Researcher: The target is a DUF72 domain-containing protein from Carnobacteriaceae.
Target sequence: MITIGLTGWSDHETIAPDQKRKLPDYAGHFPVVELDTSFYAIPSEKNVQRWLVLTPEEFQFIPKAYGPMTTHARRPEETRSLDELFALYLKVFRPMVESNKVKAFLFQFPPLFSCVRENVDYLRKVRKLMGDLPIAVEFRHKSWFAEEFKEGTLQFLSDMHFINVVVDQPQTPDNSVPFVPV
Starting binder: MAIRSYDVWKRRRRDDDDDDDDDYIWVPVTVLVILDDGDDEEEAKKYMKIILRFLQRHFGFDV

Here is the predicted structure of the unmutated complex.
């Protein structure tokens, strides 16, 4: 089955014109959403419960990992250890997991996260900290799929039971509208 | 399970420009295409133009 979803539910005027009904309206059009606001802050347990109540039983979320969990820079006020962050993140999302509403947790890594031993070891740590929960990994450094590493990367993702997120671009030069092939 | 991510464009009212309410910018919106285990990835690629055109027609995206 092919499933279609967007990132976020708040910024789609043609889907949800009423601010108070944005998530329920979104869930009427799409069966899945990528939750991106969790990248900027671990959500409250109250917000997670609210999202579960506002969506149908079969609706799915793809929560983005909090930035420090994917090696993004921390704000100076973020002093919790990595283990504390993973524990809190999983605690707040536990009701969503128990409701069978998490399609996968999205670990989007920064552009400097290259295919080197230290980063591969970190990915093993992520698998361990997340247990058997479904994880989608999105790389932004080209080295992971460079010709000399590509086969090893795909095998590693398979061995870790990571879902590879393939980032495709529309056929447009730069930021202009498509020209001939569109 | 496999996931493909496509950036498409939509118009959005310019938030940091208060000169004209009719000013729009093009911003990326990520479209996720999720293929369950045993699904035909090549079949999904064949439908990709249809999916993107559907989003353009029904939700005002520019693909």
């Amino acid at each position: 089955m092919i499933t279609i979803g967007l990132t976020g539910w708040s910024d789609h005027e043609t889907i949800a014109p009423d601010q108070k009904r944005k998530l329920p309206d979104y869930a009427g059009h799409f069966p899945v959403v990528e939750l991106d606001t969790s990248f900027y802050a671990i959500p409250s347990e109250k917000n997670v419960q609210r999202w579960l109540v506002l969506t149908p039983e079969e609706f799915q979320f793809i929560p983005k990992a909090y930035g420090p969990m994917t090696t993004h820079a921390r704000r100076p006020e973020e002093t919790r250890s990595l283990d504390e962050l993973f524990a809190l993140y999983l605690k707040v999302f536990r009701p969503m997991v128990e409701s069978n509403k998490v399609k996968a947790f999205l670990f989007q890594f920064p552009p400097l996260f290259s295919c080197v031993r230290e980063n591969v070891d970190y990915l093993r740590k992520v698998r361990k900290l997340m247990g058997d929960l479904p994880i989608a990994v999105e790389f932004r450094h080209k080295s992971w799929f460079a010709e000399e590493f590509k086969e090893g990367t795909l095998q590693f993702l398979s061995d870790m039971h990571f879902i590879n997120v393939v980032v495709d671009q529309p056929q447009t030069p730069d930021n202009s509208v498509p020209f001939v092939p569109v | 399970m496999a996931i493909r991510s496509y950036d498409v464009w939509k118009r959005r009212r310019r938030d940091d420009d208060d000169d004209d309410d009719d000013d729009y910018i093009w911003v990326p919106v990520t479209v996720l295409v999720i293929l369950d285990d045993g699904d035909d990835e090549e079949e999904a690629k064949k439908y990709m133009k249809i999916i993107l055109r559907f989003l353009q027609r029904h939700f005002g995206f520019d693909v």
Structures here are modelled, and every change in binding is a computational model's judgement of a predicted interface, not a measurement. The first step is I51V, on the binder's helix. How does it fare?

Modeller: Predicted binding is essentially unchanged, so the start remains the running best. I51 rests against the target's I4, and V51 still does. The binder's F59 loses its touch on the target's F30. Valine is a little smaller but just as greasy, which probably explains why so little changes.

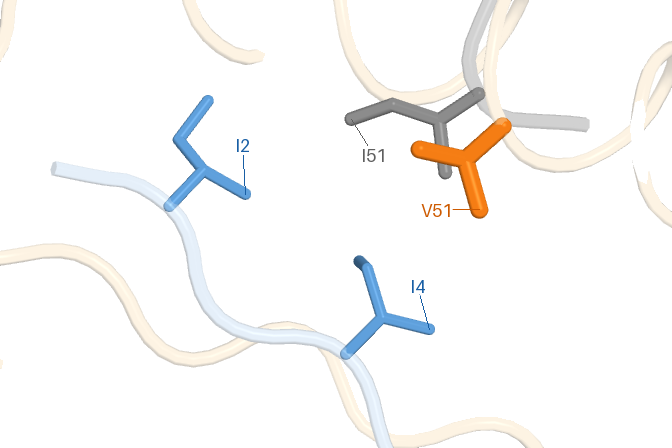
I51V beside the target's I2 and I4, with the old side chain in gray, the new one in orange and the target's residues in blue. Each close-up shows one of several predicted models, with close polar atoms joined by dashes; the discussion ignores those that don't recur across predictions.

Researcher: Next, K10R on the first strand. Both side chains are positive.

Modeller: The swap is computed to be neutral, and the running best stays. K10 forms a salt bridge with the target's D11, hydrogen-bonds to that residue's backbone and also bonds to H12. R10 keeps only the bond to the D11 backbone. Elsewhere, the binder's D36 gains contact with the target's M1. The contacts alone would suggest a loss, so they don't explain the level result.

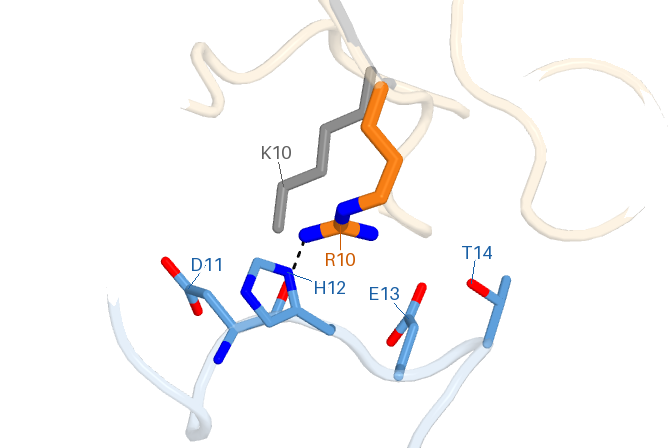
K10R near the target's D11, H12, E13 and T14.

Researcher: Now two swaps together: L32F on the second strand and V63I at the very end of the chain.

Modeller: No real change is predicted, and the pair is not carried forward. L32 pairs backbone to backbone with the target's G5 and touches E34. F32 keeps the pairing and spreads over G5, L6, V32, V33, E34 and I62, as a larger ring can. Residue 63 has no steady target contact in either form. Meanwhile D36 loses its salt bridge with the target's K103, which may offset the gain.

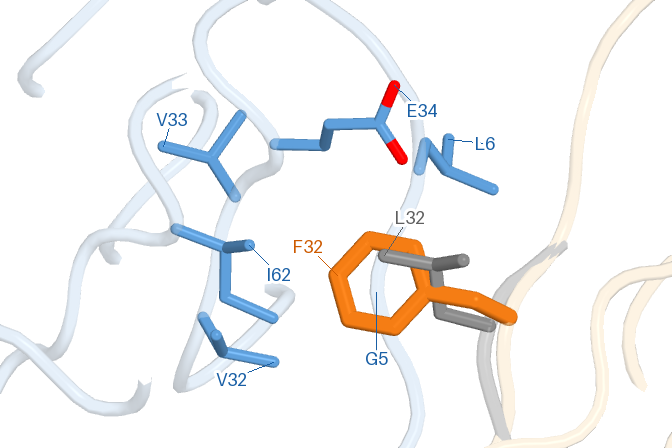
L32F among the target's G5, L6, V32, V33, E34 and I62.

Researcher: What about L35I, near the end of that second strand?

Modeller: It is expected to bind about as well as the running best, which stays put. L35 sits against the target's I2; I35 loses that contact and only grazes M1. One greasy contact fades at no visible cost, so this spot looks undemanding.

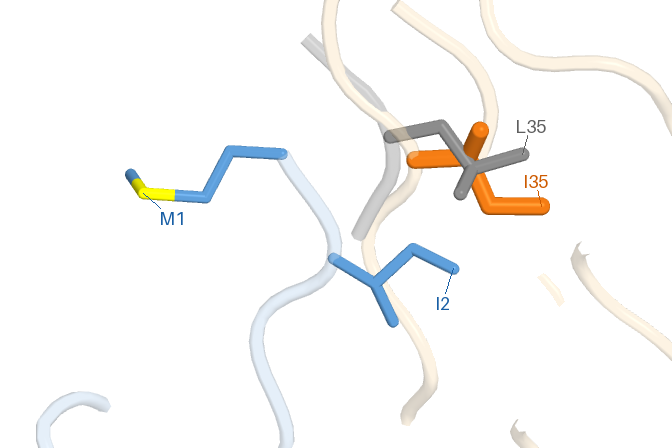
L35I beside the target's M1 and I2.

Researcher: Then R4Y and S5K, neighbors on the first strand.

Modeller: Predicted binding is stronger, and the pair becomes the running best. R4 touches the target's V166 and forms a salt bridge with D168; Y4 keeps only the V166 contact. S5 offers just backbone pairing with V166 and D168. K5 keeps that pairing, adds salt bridges with the target's E34 and E138, and lies along V165 and V167. Lysine's positive charge between two acids is a likely reason, but the swaps came together, so neither can claim the gain.

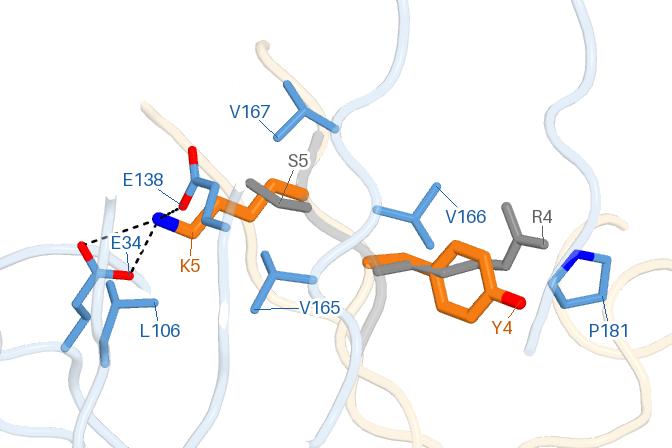
R4Y and S5K, with the target's E34, L106, E138, V165, V166, V167 and P181.

Researcher: With those in place, K10D reverses the charge at position 10.

Modeller: Predicted binding holds level, so K10 stays in the running best. The salt bridge with the target's D11 goes, as do the hydrogen bonds to D11 and H12, and D10 makes only loose contact there. An acid facing an acid should be unhelpful. However, the binder's R13 gains a backbone hydrogen bond to the target's E13, and V29 reaches H12, which may compensate.

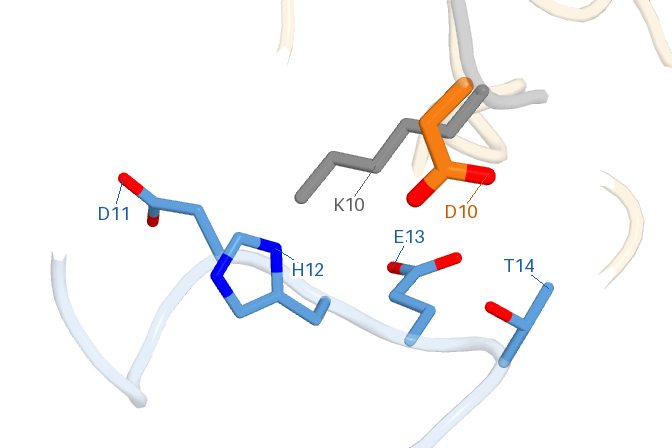
K10D near the target's D11, H12, E13 and T14.

Researcher: R13Y, on the first strand, arrives with I51S on the helix.

Modeller: Together they are computed to make no difference, and the running best is kept. R13 only skims the target's E13, and Y13 has no steady contact. S51 still touches I4, despite being smaller and more polar than isoleucine. The binder's V33 gains contact with I2 while D36 loses M1. Nothing here carries much weight.

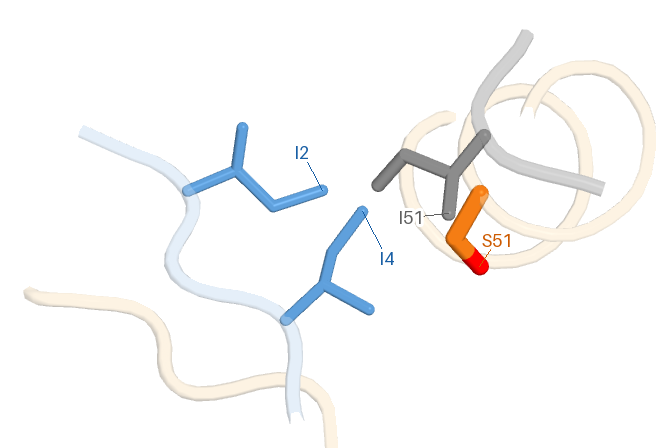
I51S beside the target's I2 and I4.

Researcher: L32F returns, this time with V8A on the first strand.

Modeller: Once more, predicted binding barely moves, and neither swap is adopted. Position 8 has no steady target contact before or after. F32 again keeps its pairing with the target's G5 and adds V32, V33 and I62 to its neighbors. Against that, D36 loses its backbone pairing with M1, so the wider contact may simply be paid for elsewhere.

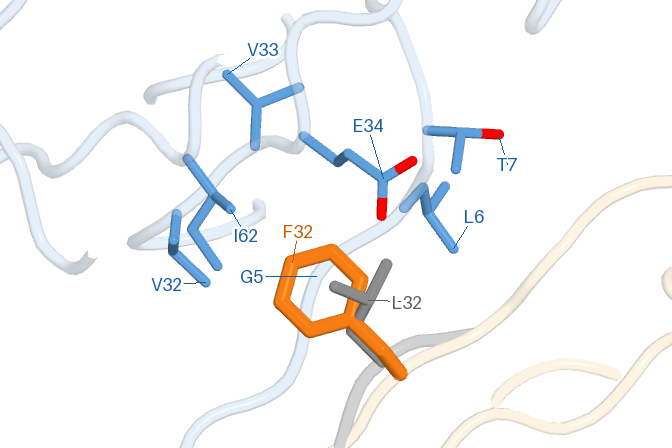
L32F among the target's G5, L6, T7, V32, V33, E34 and I62.

Researcher: Y47F, on the helix, removes a single hydroxyl.

Modeller: The model sees no meaningful difference, and Y47 stays. Both rings rest on the target's I2. That neighbor is greasy, so the hydroxyl probably has little to do there.

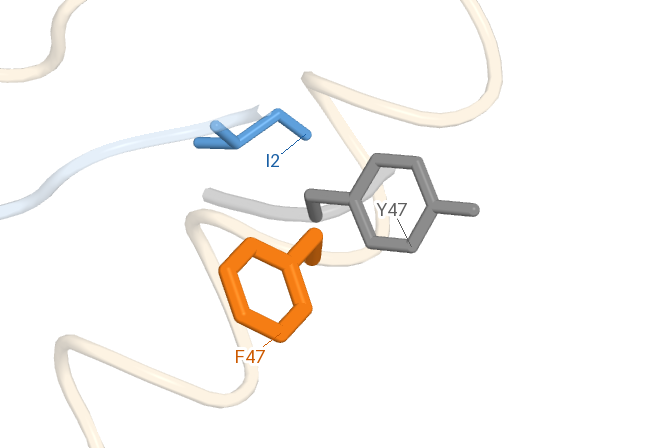
Y47F against the target's I2.

Researcher: Y6R, on the first strand, trades an aromatic ring for a positive charge.

Modeller: Predicted binding is far stronger, and R6 joins the running best. Y6 touches the target's D168; R6 keeps that contact and adds a salt bridge. The opposite charges are the likeliest reason. There are side effects: the binder's T30 gains a backbone hydrogen bond to T7, while K10 loses its salt bridge with D11 and F59 its contact with F30.

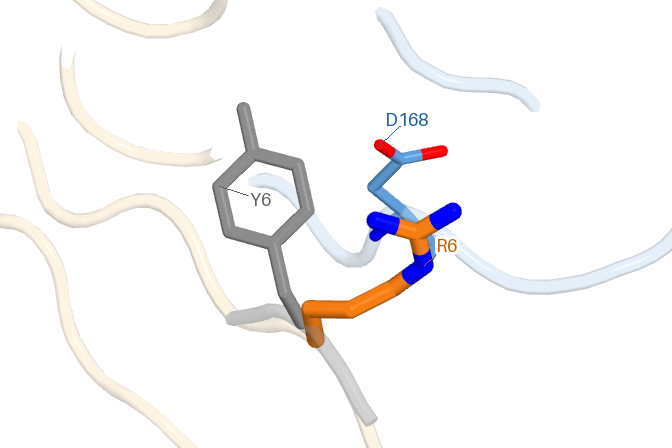
Y6R facing the target's D168.

Researcher: Next come I34Q, on the second strand, and F59W, near the end of the helix.

Modeller: This pair is expected to be a much weaker binder, so it is dropped. I34 lies against the target's T3 and V32. Q34 keeps the backbone pairing with T3 but turns to K103, where it forms a hydrogen bond. W59 gives up the backbone hydrogen bond to T14 and the contact with I15, touching H29 and F30 instead. Putting a polar side chain where a greasy one met V32 may hurt, but the two swaps can't be separated.

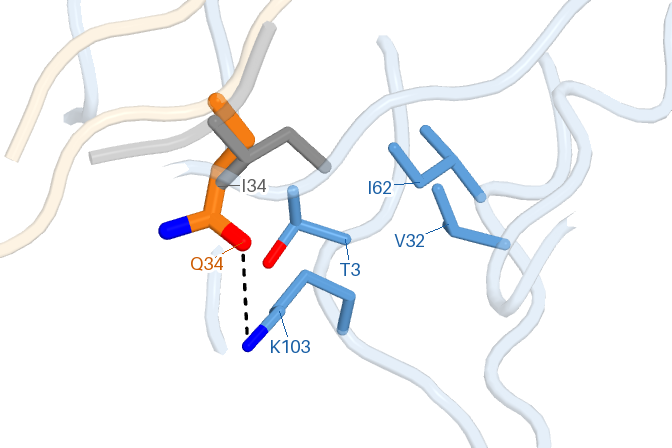
I34Q near the target's T3, V32, I62 and K103.

Researcher: T30I, on the second strand, is paired with K45R on the helix.

Modeller: The result is computed to be strongly unfavorable, and the running best stands. I30 still pairs with the target's T7 and touches it, but loses one of T30's backbone hydrogen bonds. K45 gives up its contact with F179, and R45 only brushes D168. The binder's D36 and D37 also lose hydrogen bonds to T3 and M1. Those losses fit the direction, though not clearly the size, and the blame can't be divided.

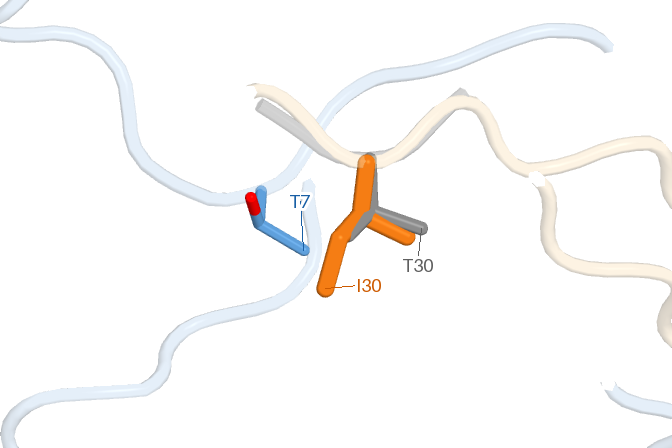
T30I beside the target's T7.

Researcher: R11P puts a proline in the first strand.

Modeller: The swap is predicted to strengthen binding, and P11 is carried forward. R11 has no steady target contact, whereas P11 meets the target's P178. Nearby, the binder's W9 gains contact with P173 and a hydrogen bond to the backbone of Q171, which R6 now touches too. V29 loses H12. A greasy side chain meeting a greasy neighbor is a plausible part of the gain.

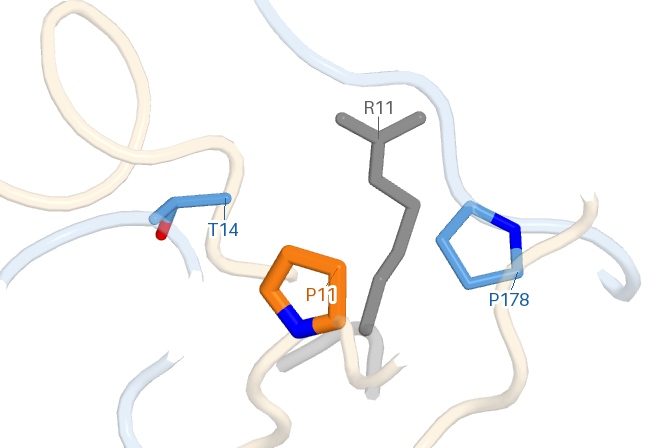
R11P near the target's T14 and P178.

Researcher: Now L32F by itself, on this newer background.

Modeller: Here it is expected to be a weaker binder, so L32 stays. F32 still gains V32, V33 and I62, yet W9 loses Q171, V33 loses I4, and D36 loses its hydrogen bond to T3. Those losses may outweigh the larger ring's extra contact.

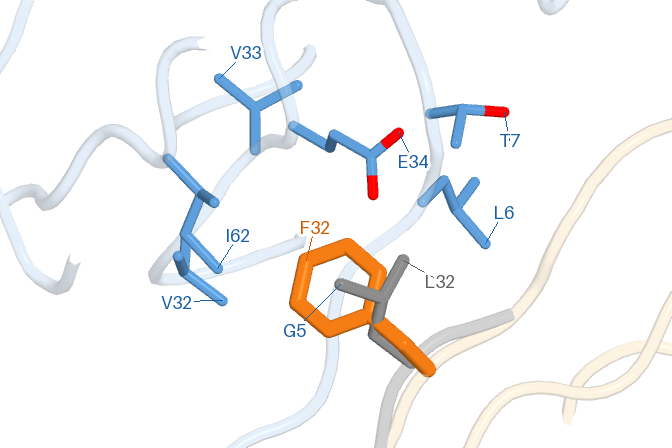
L32F on the newer background, with the target's G5, L6, T7, V32, V33, E34 and I62.

Researcher: And K10E, another acid at position 10?

Modeller: Predicted binding is about the same, and K10 is retained. E10 keeps its touch and hydrogen bond to the target's H12 but loses everything it had with D11, including the salt bridge. The binder's R12 picks up a salt bridge with E13, while W26 loses a hydrogen bond to the backbone of N175. Gains and losses may roughly cancel.

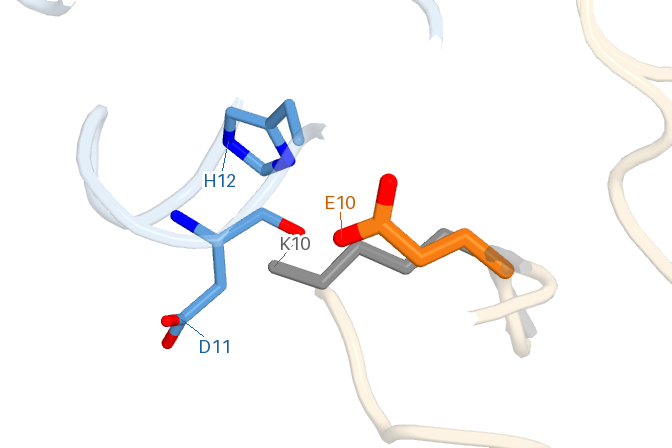
K10E beside the target's D11 and H12.

Researcher: I51T revisits the helix.

Modeller: The model again finds nothing to separate the two, and I51 remains. T51 still touches the target's I4. W9 and R13 lose contacts with Q171 and E13, without visible cost. Position 51 seems tolerant of size and polarity alike.

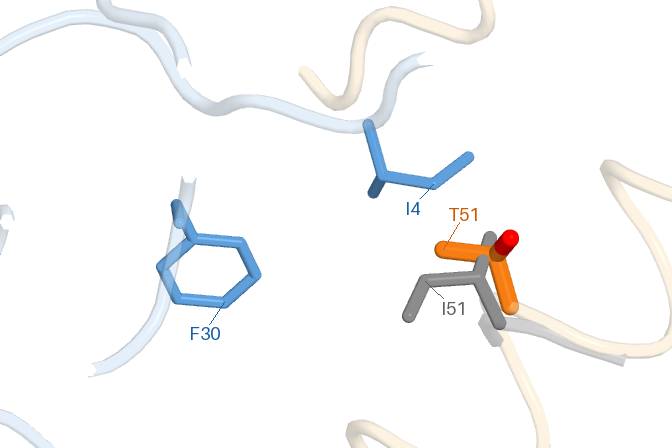
I51T near the target's I4 and F30.

Researcher: K10E comes back with V33M, on the second strand.

Modeller: Together they are computed to be unfavorable, and the running best is unchanged. E10 behaves as it did alone. M33 leaves the target's I4 for I2, while R6 loses Q171 and both R12 and R13 lose E13. K10E alone was level on this same background, so suspicion falls on V33M, or on the combination.

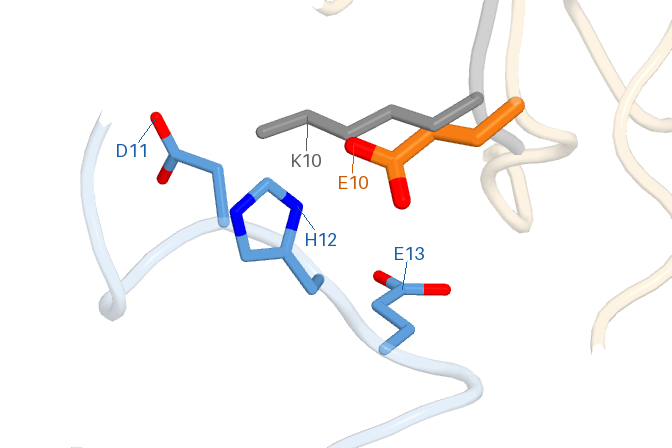
K10E near the target's D11, H12 and E13.

Researcher: D7E and R13I, both on the first strand?

Modeller: Predicted binding stays where it was, so neither is adopted. D7 only grazes the target's Q171, and E7 has no steady contact. R13 loses its backbone hydrogen bond to E13. The binder's Y24 and W26 also lose contacts with P178, V180 and P173, so the contacts don't explain the level result.

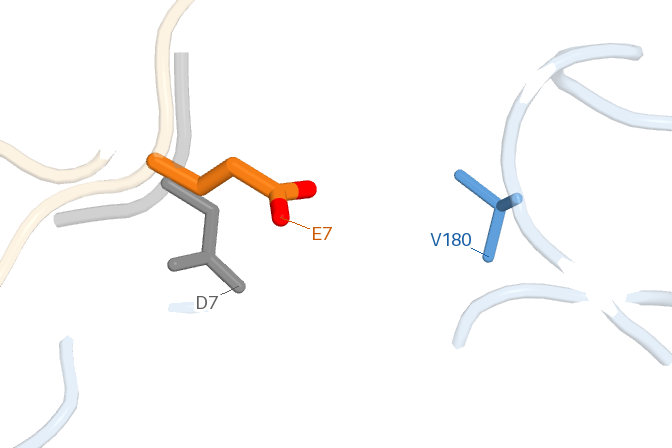
D7E in the region of the target's V180.

Researcher: What does the running best look like now?

Modeller: It carries R4Y, S5K, Y6R and R11P, and is predicted to bind far more strongly than the start.
Final binder: MAIYKRDVWKPRRRDDDDDDDDDYIWVPVTVLVILDDGDDEEEAKKYMKIILRFLQRHFGFDV

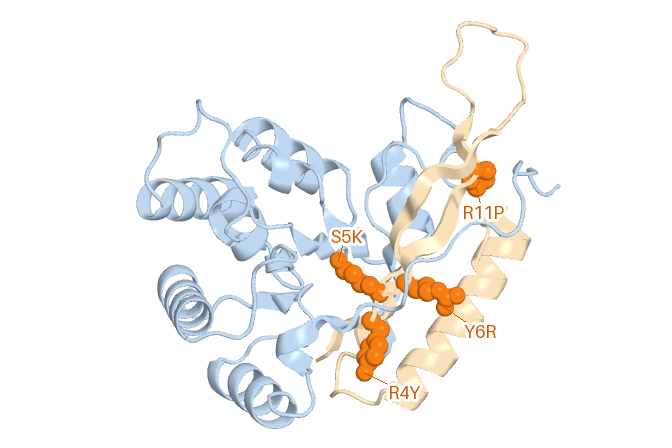
The whole final complex, with the target in pale blue, the binder in pale orange and the side chains that differ from the start as orange spheres.

Researcher: And what does this target want from a binder?

Modeller: The predictions favor positive charge where the first strand meets the target's acids: R6 at D168, the clearest single gain, and probably K5 between E34 and E138, though it came with R4Y. Charge is not rewarded everywhere, since position 10 accepts K, R, D or E at little predicted cost. At position 11, greasy proline suits P178, beside W9, Y24 and W26, which touch the same proline-rich edge but were never swapped.

On the second strand, the predictions favor keeping L32, since phenylalanine gains contacts but never improves predicted binding. They also favor keeping I34 and T30, and probably V33, though those warnings come from paired swaps. F59 shares I34's doubt. Positions 35, 47 and 51 tolerate modest changes, so they offer little to gain. The things to avoid are a polar side chain in place of I34, extra bulk at 32, and trusting a longer list of contacts to mean stronger predicted binding.